The target is a hydrolase from Rhodospirillales, and the sequence used here may represent one domain of it. Its binding site combines nonpolar side chains, charged groups and exposed backbone, spread over loops and the adjoining helices and strands. The binder is a nanobody, numbered sequentially along its chain rather than by an antibody convention. All structures and binding outcomes below are computed, and none has been measured.

Target sequence: MDATRASLLIIDVQEKLYPACQEPDQTVANCCFLVKCANRLGVPVLVTEQYPKGLGHTAPEILELVGQNGDGPEGGNVISKVAFSAVSADGFIDKIEENTGRDQVVVVGMETHVCVLQTVMELIERGREVYLVADAVTSRSMHDKIFAIERMRDAGAKIVTRESVMFEWLRVAGTPEFKELSALIK

Starting binder sequence: DVQLVESGGGLVQPGGSLRLSCAASGDISSFLGIGWYRQAPGKQRELVATIIFLGYIDYADSVKGRFTISRDNAKNTVYLQMNSLRPEDTAVYYCNADLPSGGNSYTSYWGQGTLVTVSS

This is the structural model for those sequences.
């Protein structure tokens, strides 16, 4: 995994949706962890929201961090949708293609078996290298999460964790960015 | 196009109850959201309660525990049971529905409203 080829995609981590899912606080915290890594290493962040009138906006903790890198709503990097796949959302393909040479997509969010699954499957069909962060995705049912991850892996998604993403992006110990980011896991 | 017809408004004493109905001309099981907003004189229209696709229900804090939204898909009707009514619940109550309108968008539809007055 290469930070210069990567984008972070945050799918539907919304105020009225994530509290119903498994391990909601830890999932939001892991999303925030990855945004901090992305911000420090210059990885662009794209956010989707499913029907925000009904499900609310992205968790405030996440939006604050995304906004620090200019990837917030004012930058056009928060995309509303009613389709389950983010790929079908108006403006999504245009936004992801603005990140020229970034063919690696790191995926977090919810629900693992709905919007995450359909988005990952369509990104793979479009030739993207997809990394699914297993500890930064969730569903209302652990059963739905587990089997959705197995299906995505069988389709060619690379299953990773938040900490492995950080180290694969850092590559080298002892740098200023290593010292800053490794402090998040201590 | 979807038509929404509210009924059940009226005059009621504080502490009383009313049940509002919203009859839809379309299949409400296909809506992204359907529910109730209200507008008191001189105030902005505000959410009261909505049923969202996948079965999520959202209530305004001011009505939690007193109002209950429900639906009957066979009748294409949404209900608002309003209990323990207060003078500050006095408003015109509007039915609202959001339907997918192609691509990544939806169209909002509104009823004409039904007046609820809570007064001694």
């Amino acid at each position: 995994m290469d930070a210069t080829r990567a984008s972070l995609l945050i799918i539907d981590v919304q105020e009225k949706l994530y509290p119903a899912c498994q391990e909601p606080d830890q999932t939001v915290a892991n999303c925030c962890f990855l945004v901090k890594c992305a911000n420090r290493l210059g990885v662009p962040v794209l956010v989707t929201e499913q029907y925000p009138k009904g499900l609310g906006h992205t968790a405030p903790e996440i939006l604050e961090l995304v906004g620090q890198n200019g990837d917030g709503p004012e930058g056009g990097n928060v995309i509303s949708k009613v389709a389950f796949s983010a790929v079908s959302a108006d403006g999504f393909i245009d936004k992801i293609e603005e990140n020229t040479g970034r063919d690696q997509v790191v995926v977090v969010g919810m629900e693992t078996h709905v919007c995450v699954l359909q988005t990952v499957m369509e990104l793979i069909e479009r030739g993207r290298e997809v990394y699914l962060v297993a500890d930064a995705v969730t569903s209302r049912s652990m059963h739905d999460k587990i089997f959705a991850i197995e299906r995505m892996r069988d389709a060619g998604a690379k299953i990773v964790t938040r900490e492995s993403v950080m180290f694969e992006w850092l590559r080298v110990a002892g740098t200023p960015e290593f010292k800053e980011l490794s402090a998040l896991i201590k | 196009d979807v038509q929404l017809v509210e009924s059940g408004g009226g005059l009621v004493q504080p502490g009383g109850s009313l049940r509002l109905s919203c009859a839809a001309s379309g299949d409400i099981s296909s809506f992204l959201g359907i529910g109730w907003y209200r507008q008191a004189p001189g105030k902005q229209r505000e959410l009261v309660a909505t049923i969202i696709f996948l079965g999520y229900i959202d209530y305004a804090d001011s009505v939690k525990g007193r109002f209950t939204i429900s639906r009957d898909n066979a009748k294409n009707t949404v209900y608002l049971q309003m209990n323990s009514l207060r003078p500050e619940d006095t408003a015109v109550y509007y039915c609202n529905a959001d339907l997918p309108s192609g691509g990544n968008s939806y169209t909002s539809y509104w009823g004409q409203g039904t007046l609820v007055t809570v007064s001694s």

In the starting design, the binder's CDR1 lies against target Y51 and V82, and its CDR2 reaches K16, L17, Y51, L55 and F84. CDR3 meets Y51, K53 and the stretch from S80 to D90. Each candidate is made from the running best, initially this design, and compared with it.

For Y106R, predicted affinity is compromised. The binder's CDR3 tyrosine rests against target Y51 and K53. Arginine keeps the Y51 contact but brings a positive charge near K53, and the binder's N104 slips off target A89 and D90. Repulsion from the lysine is a plausible cause, and the tyrosine stays.

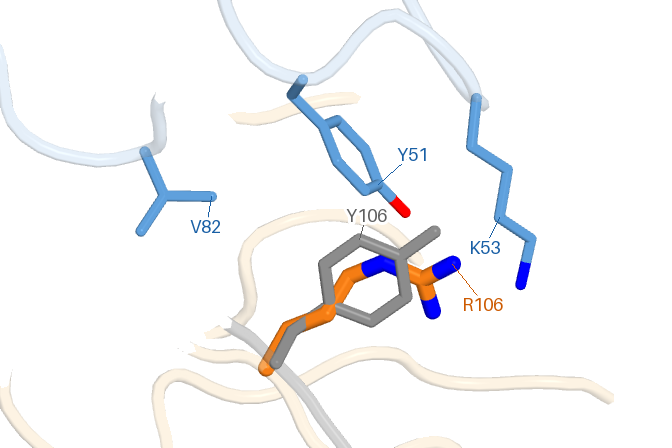
Y106R is shown with target Y51, K53 and V82, with the old side chain gray, the new one orange and target residues blue. These views use one predicted model apiece and draw its polar contacts as dashes; the description keeps to bonds found in a majority of the models.

The N104Y+S105F variant is assessed next, and its predicted binding is weaker than that of the running best. In CDR3, N104 hydrogen-bonds to the backbone of target S80 and touches K81, A89 and D90. Tyrosine gives up that bond and leans on S88 and A89, while F105 only grazes V82 and D90. The added rings apparently offer too little in exchange, and neither is kept.

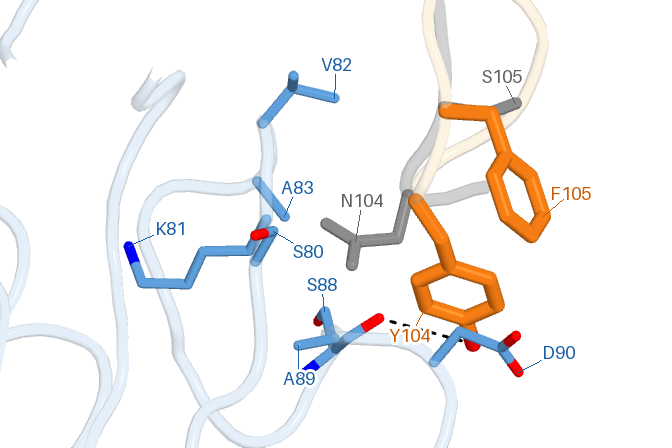
N104Y+S105F is shown with target S80 to A83 and S88 to D90.

L32I+G33A renders the binder stickier toward the target in the prediction. In CDR1, isoleucine preserves leucine's contacts with target Y51 and V82, and alanine sets a methyl group against Y51, which glycine scarcely reaches. The binder's Y106 gains V82, although F53 leaves Y51 and N104 loses its bond to S80. A snugger nonpolar fit around Y51 may explain the gain, but the substitutions cannot be credited separately. Both enter the running best.

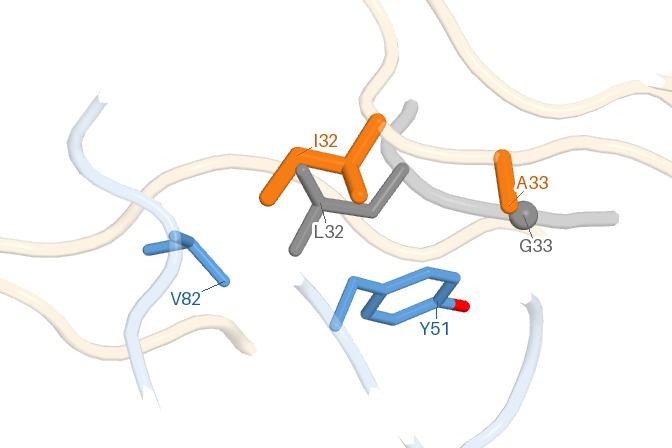
L32I+G33A is shown with target Y51 and V82.

If N96D+Y106M is applied, binding is expected to go down. At the base of CDR3, aspartate turns a marginal contact with target K53 into a salt bridge, while M106 retains Y51 but loses V82. The new charge pair may not compensate for the missing aromatic ring, and the candidate is set aside.

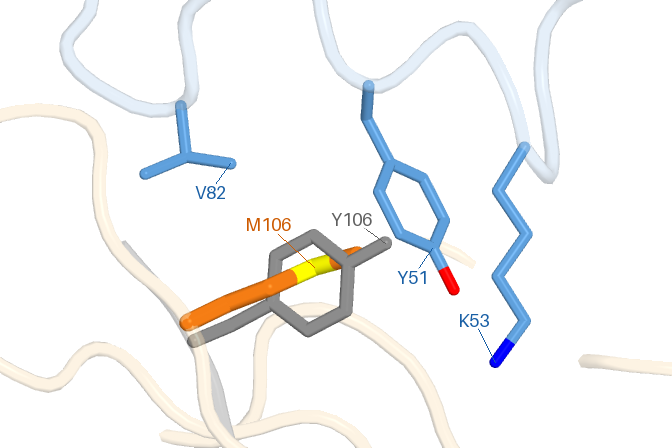
The Y106M substitution is shown with target Y51, K53 and V82.

Benchmarked against the running best, Y56R ranks lower for predicted binding. The CDR2 tyrosine currently nestles against target L17, L55 and R140 and hydrogen-bonds to E111 and R140. Arginine abandons these partners for K16, and the backbone of binder L54 loses its hydrogen bond to R140. The site seems to suit a ring that offers both nonpolar surface and a polar tip, so Y56 remains.

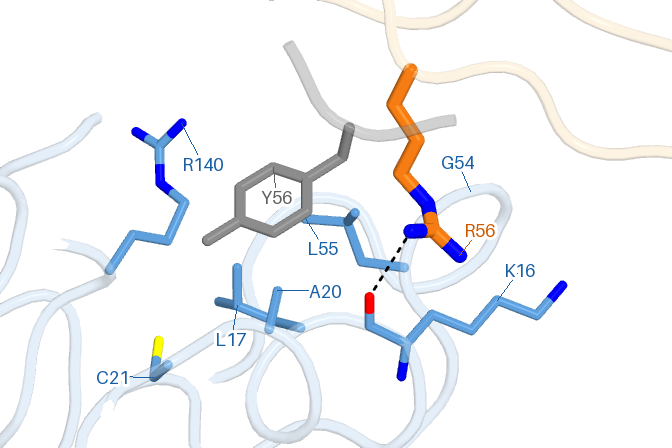
Y56R is shown with target K16, L17, L55 and R140.

Variant I32M+I52R+Y56R+N104L shows a large loss in predicted affinity and is discarded. No reliable binding arrangement emerges, so its contacts cannot be interpreted. It includes the unfavorable Y56R and puts a charge at CDR2 position 52, where isoleucine sits against target Y51, G54 and L55, but no single cause can be assigned.

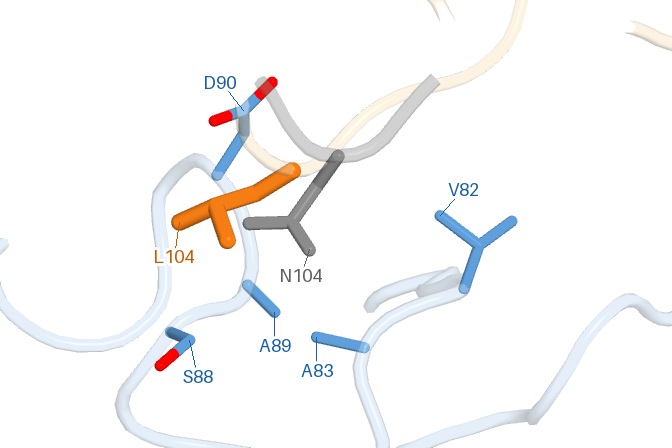
The N104L substitution is shown with target V82, A83, S88, A89 and D90.

With L54S, predicted affinity is compromised. This CDR2 leucine contacts target F84 and V114 while its backbone bonds to R140. Serine, small and polar, merely brushes R140. Leucine probably supplies hydrophobic contact that also holds the backbone in position, and it is retained.

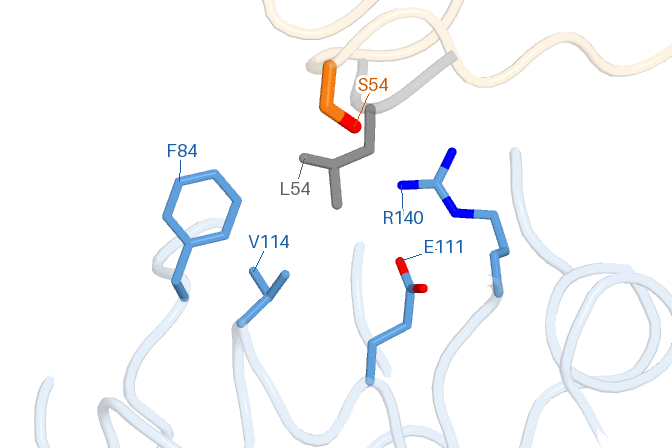
L54S is shown with target F84, E111, V114 and R140.

For the Y56K variant, modelled binding is weaker than that of the running best. Lysine keeps only target L55 from the tyrosine's partners, and the bond from binder L54 to R140 disappears again. As with arginine, a flexible cation appears to be a poor replacement for the ring, even with acidic E111 nearby. The running best is unchanged.

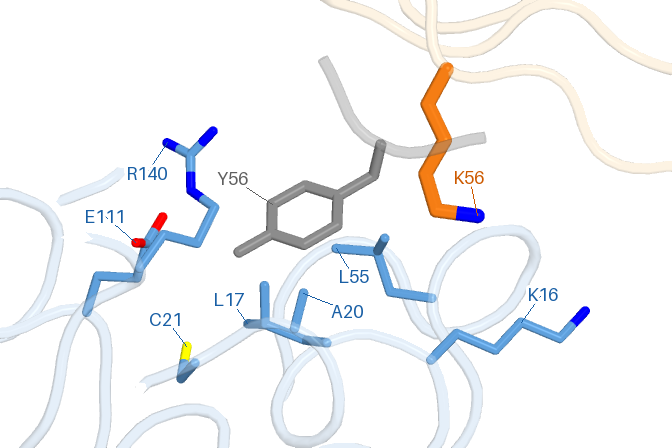
Y56K is shown with target K16, L17, L55, E111 and R140.

Y56N+D58H+N96Q+Y106F makes the binder far less sticky in the prediction and is dropped. N56 has no lasting contact with the target, and H58 touches K16 without aspartate's salt bridge. Q96 remains peripheral, while F106 lies against Y51 and K53. The lost contacts concentrate in CDR2, which suggests, without isolating it, that the damage lies there.

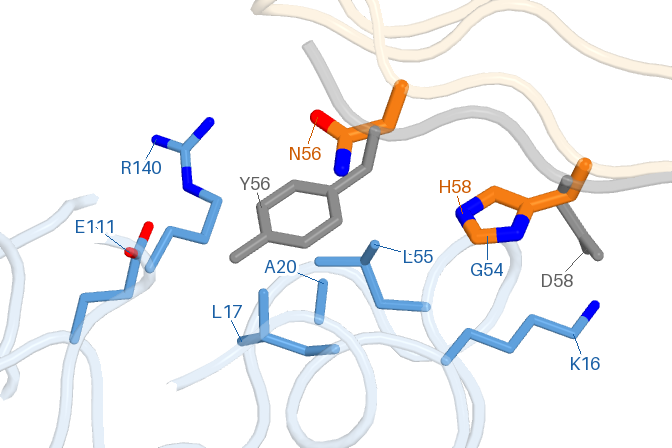
The Y56N and D58H substitutions are shown with target K16, L17, L55, E111 and R140.

If A33Y+Y56V is applied, binding is expected to fall sharply. Y33 extends from target Y51 to K53 and G54, but binder I52 loses its own contact with Y51, possibly through crowding. The short V56 makes no sustained contact, and the bond from binder L54 to R140 is lost. Either substitution could contribute, and neither is adopted.

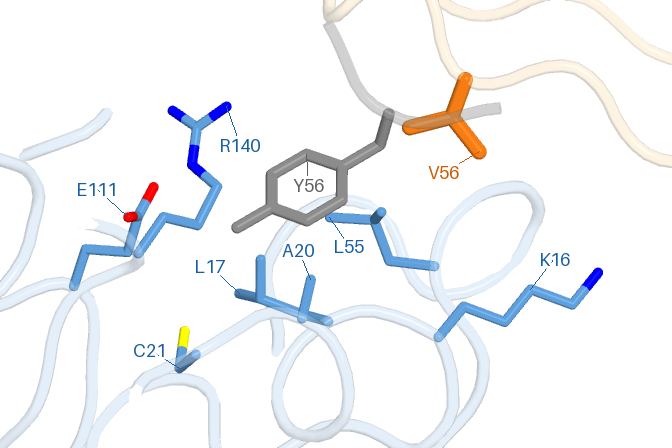
The Y56V substitution is shown with target K16, L17, L55, E111 and R140.

Against the running best, I32S+I52V+L54R+N104I ranks far lower for predicted binding and is rejected. The complex cannot be modelled with confidence. The substitutions shrink two hydrophobic contacts with target Y51 and put a positive charge near R140, but these remain only possible explanations.

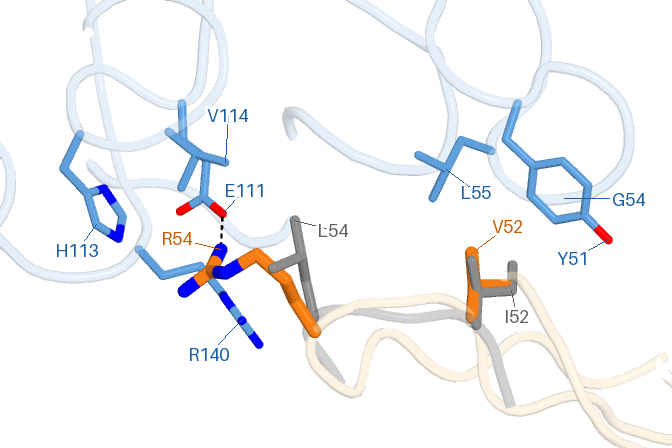
The L54R and I52V substitutions are shown with target Y51, G54, L55, V114 and R140.

Variant F53L+N104I shows essentially no change in predicted affinity. In CDR2, L53 keeps target F84 but loses Q50. I104 exchanges asparagine's current hydrogen bonds, to the backbone of A83 and S88, for contact with A89 and D90, and binder Y106 regains K53. These differences may be minor or may cancel, and the running best stands.

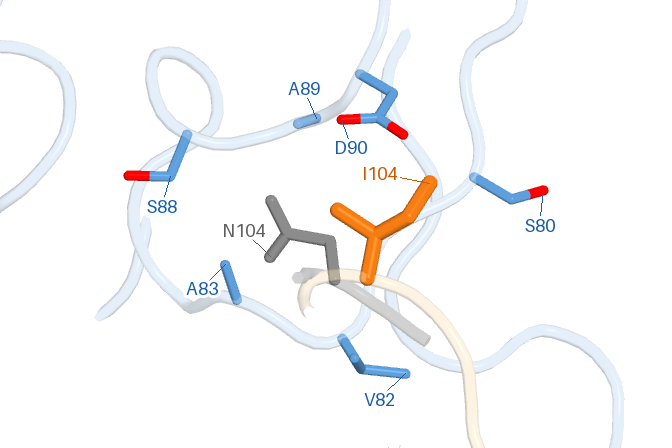
The N104I substitution is shown with target S80, A83, S88, A89 and D90.

For N104S, predicted affinity is improved. Serine hydrogen-bonds to the backbone of target S80 and D90 in place of A83 and S88. The neighboring binder residue, G103, now forms backbone-to-backbone bonds with V82 and A83, and Y106 shifts from V82 to K53. The smaller polar side chain appears to let CDR3 settle against the target's main chain. N104S is carried forward.

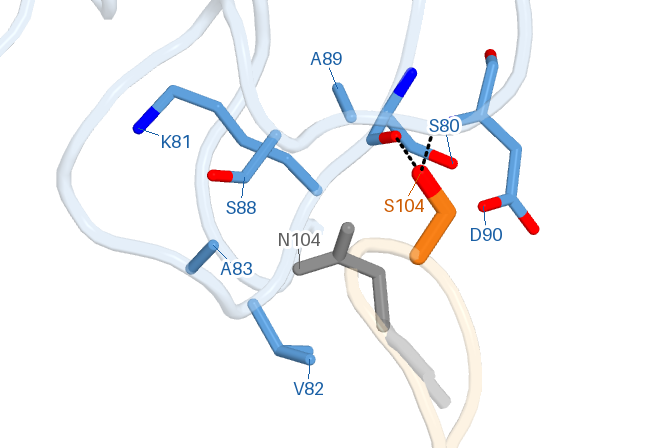
N104S is shown with target S80 to A83 and S88 to D90.

When the D98L+G103M variant is assessed, its predicted binding is much weaker than that of the running best. In CDR3, D98 hydrogen-bonds to target Y51 and forms a salt bridge with K53. Leucine still touches Y51 but can do neither, and binder Y106 also loses K53. M103 preserves the backbone bonds and adds contact with A83 and S88, so removal of the carboxylate is the likelier cause. Neither substitution is kept.

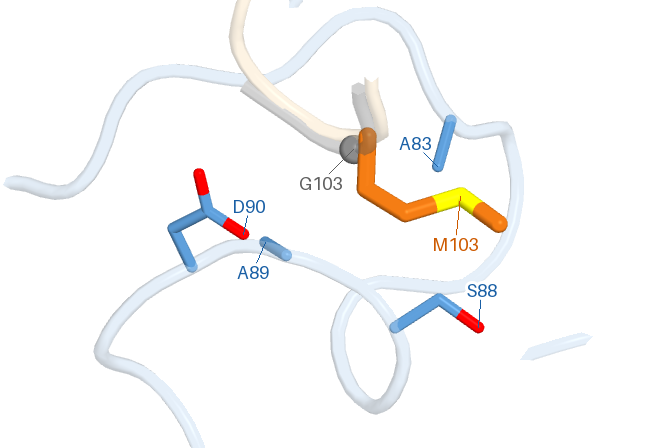
The G103M substitution is shown with target A83, S88, A89 and D90.

P100A leaves the binder about as sticky as before in the prediction. Proline and alanine alike only skim target V82, and the rigidity of proline seems dispensable at this point in CDR3. The running best keeps its proline.

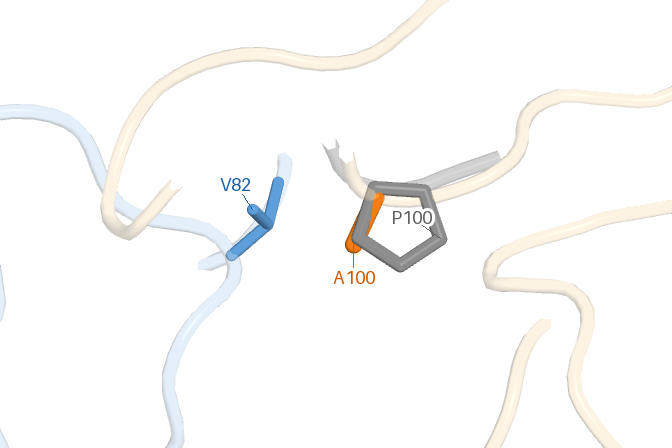
P100A is shown with target V82.

If F53L+L99V+P100A+G103N is applied, binding is expected to go up. N103 maintains the backbone bonds to target V82 and A83, while its side chain lies against A83 and S88 and hydrogen-bonds to the S88 backbone. L53 only lightly contacts Q50 and F84, V99 stays clear of the target, and A100 remains marginal. The new contacts point to G103N, although no candidate tests it alone. All four substitutions join the running best.

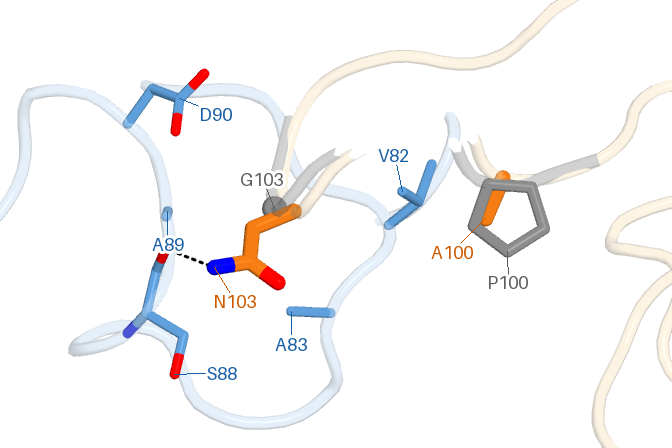
The G103N and P100A substitutions are shown with target V82, A83, S88, A89 and D90.

Compared with the running best, Y56H+D58N+S104H+Y106F ranks far lower for predicted binding. H56 touches target K16 and L55 but lacks the bonds to E111 and R140, and binder L54 loses its hold on V114 and R140. N58 gives up the K16 salt bridge, H104 forfeits serine's hydrogen bonds, and F106 keeps the tyrosine's contacts. Several losses coincide, and the candidate is not retained.

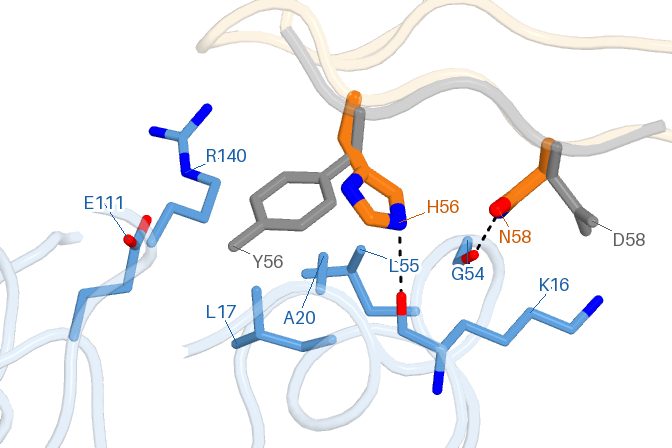
The Y56H and D58N substitutions are shown with target K16, L17, G54, L55, E111 and R140.

Variant D58N shows no appreciable change in predicted affinity. Asparagine still touches target K16 and replaces the salt bridge with a hydrogen bond to the backbone of target G54, while the binder's K64 comes near the like-charged K16. The salt bridge thus appears replaceable, and D58N alone is unlikely to explain the preceding loss. D58 is kept.

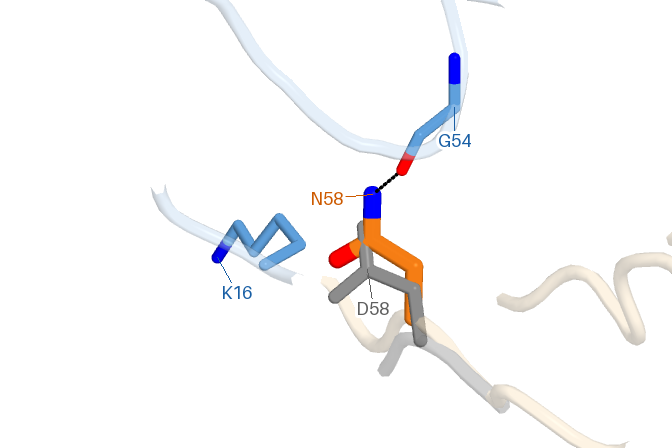
D58N is shown with target K16 and G54.

The overall best design carries L32I+G33A+F53L+L99V+P100A+G103N+N104S. Its predicted binding is far better than that of the starting design, and its interface is modelled with confidence.

Final binder sequence: DVQLVESGGGLVQPGGSLRLSCAASGDISSFIAIGWYRQAPGKQRELVATIILLGYIDYADSVKGRFTISRDNAKNTVYLQMNSLRPEDTAVYYCNADVASGNSSYTSYWGQGTLVTVSS

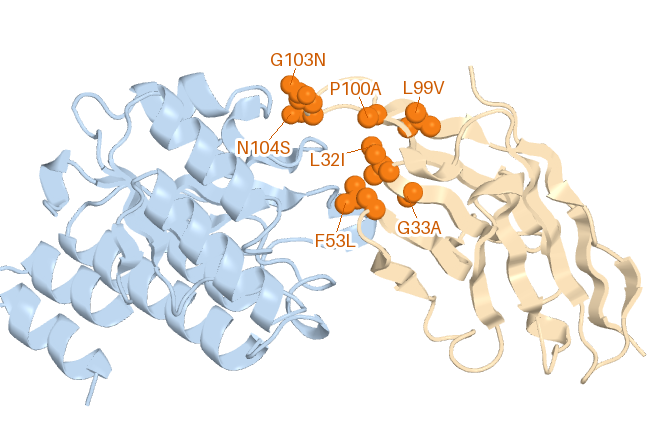
The final complex is shown with the target pale blue, the binder pale orange and side chains that differ from the start as orange spheres.

The predictions favor a binder that surrounds target Y51 with nonpolar side chains, here I32, A33, I52 and the ring of Y106, with an acidic residue at 98 to engage both Y51 and K53. In CDR2 they favor leucine at 54 against target F84 and V114, and tyrosine at 56 to span L17, L55, E111 and R140. Along the target's backbone from S80 to D90, they favor compact hydrogen-bonding residues, serine at 104 and probably asparagine at 103. Binder positions 58 and 100, and apparently 53, tolerate modest change. The changes they disfavor are a positive charge at 106 beside target K53, a small polar residue at 54, every tested replacement of Y56 and, less certainly, an aromatic ring at 104 or loss of the carboxylate at 98.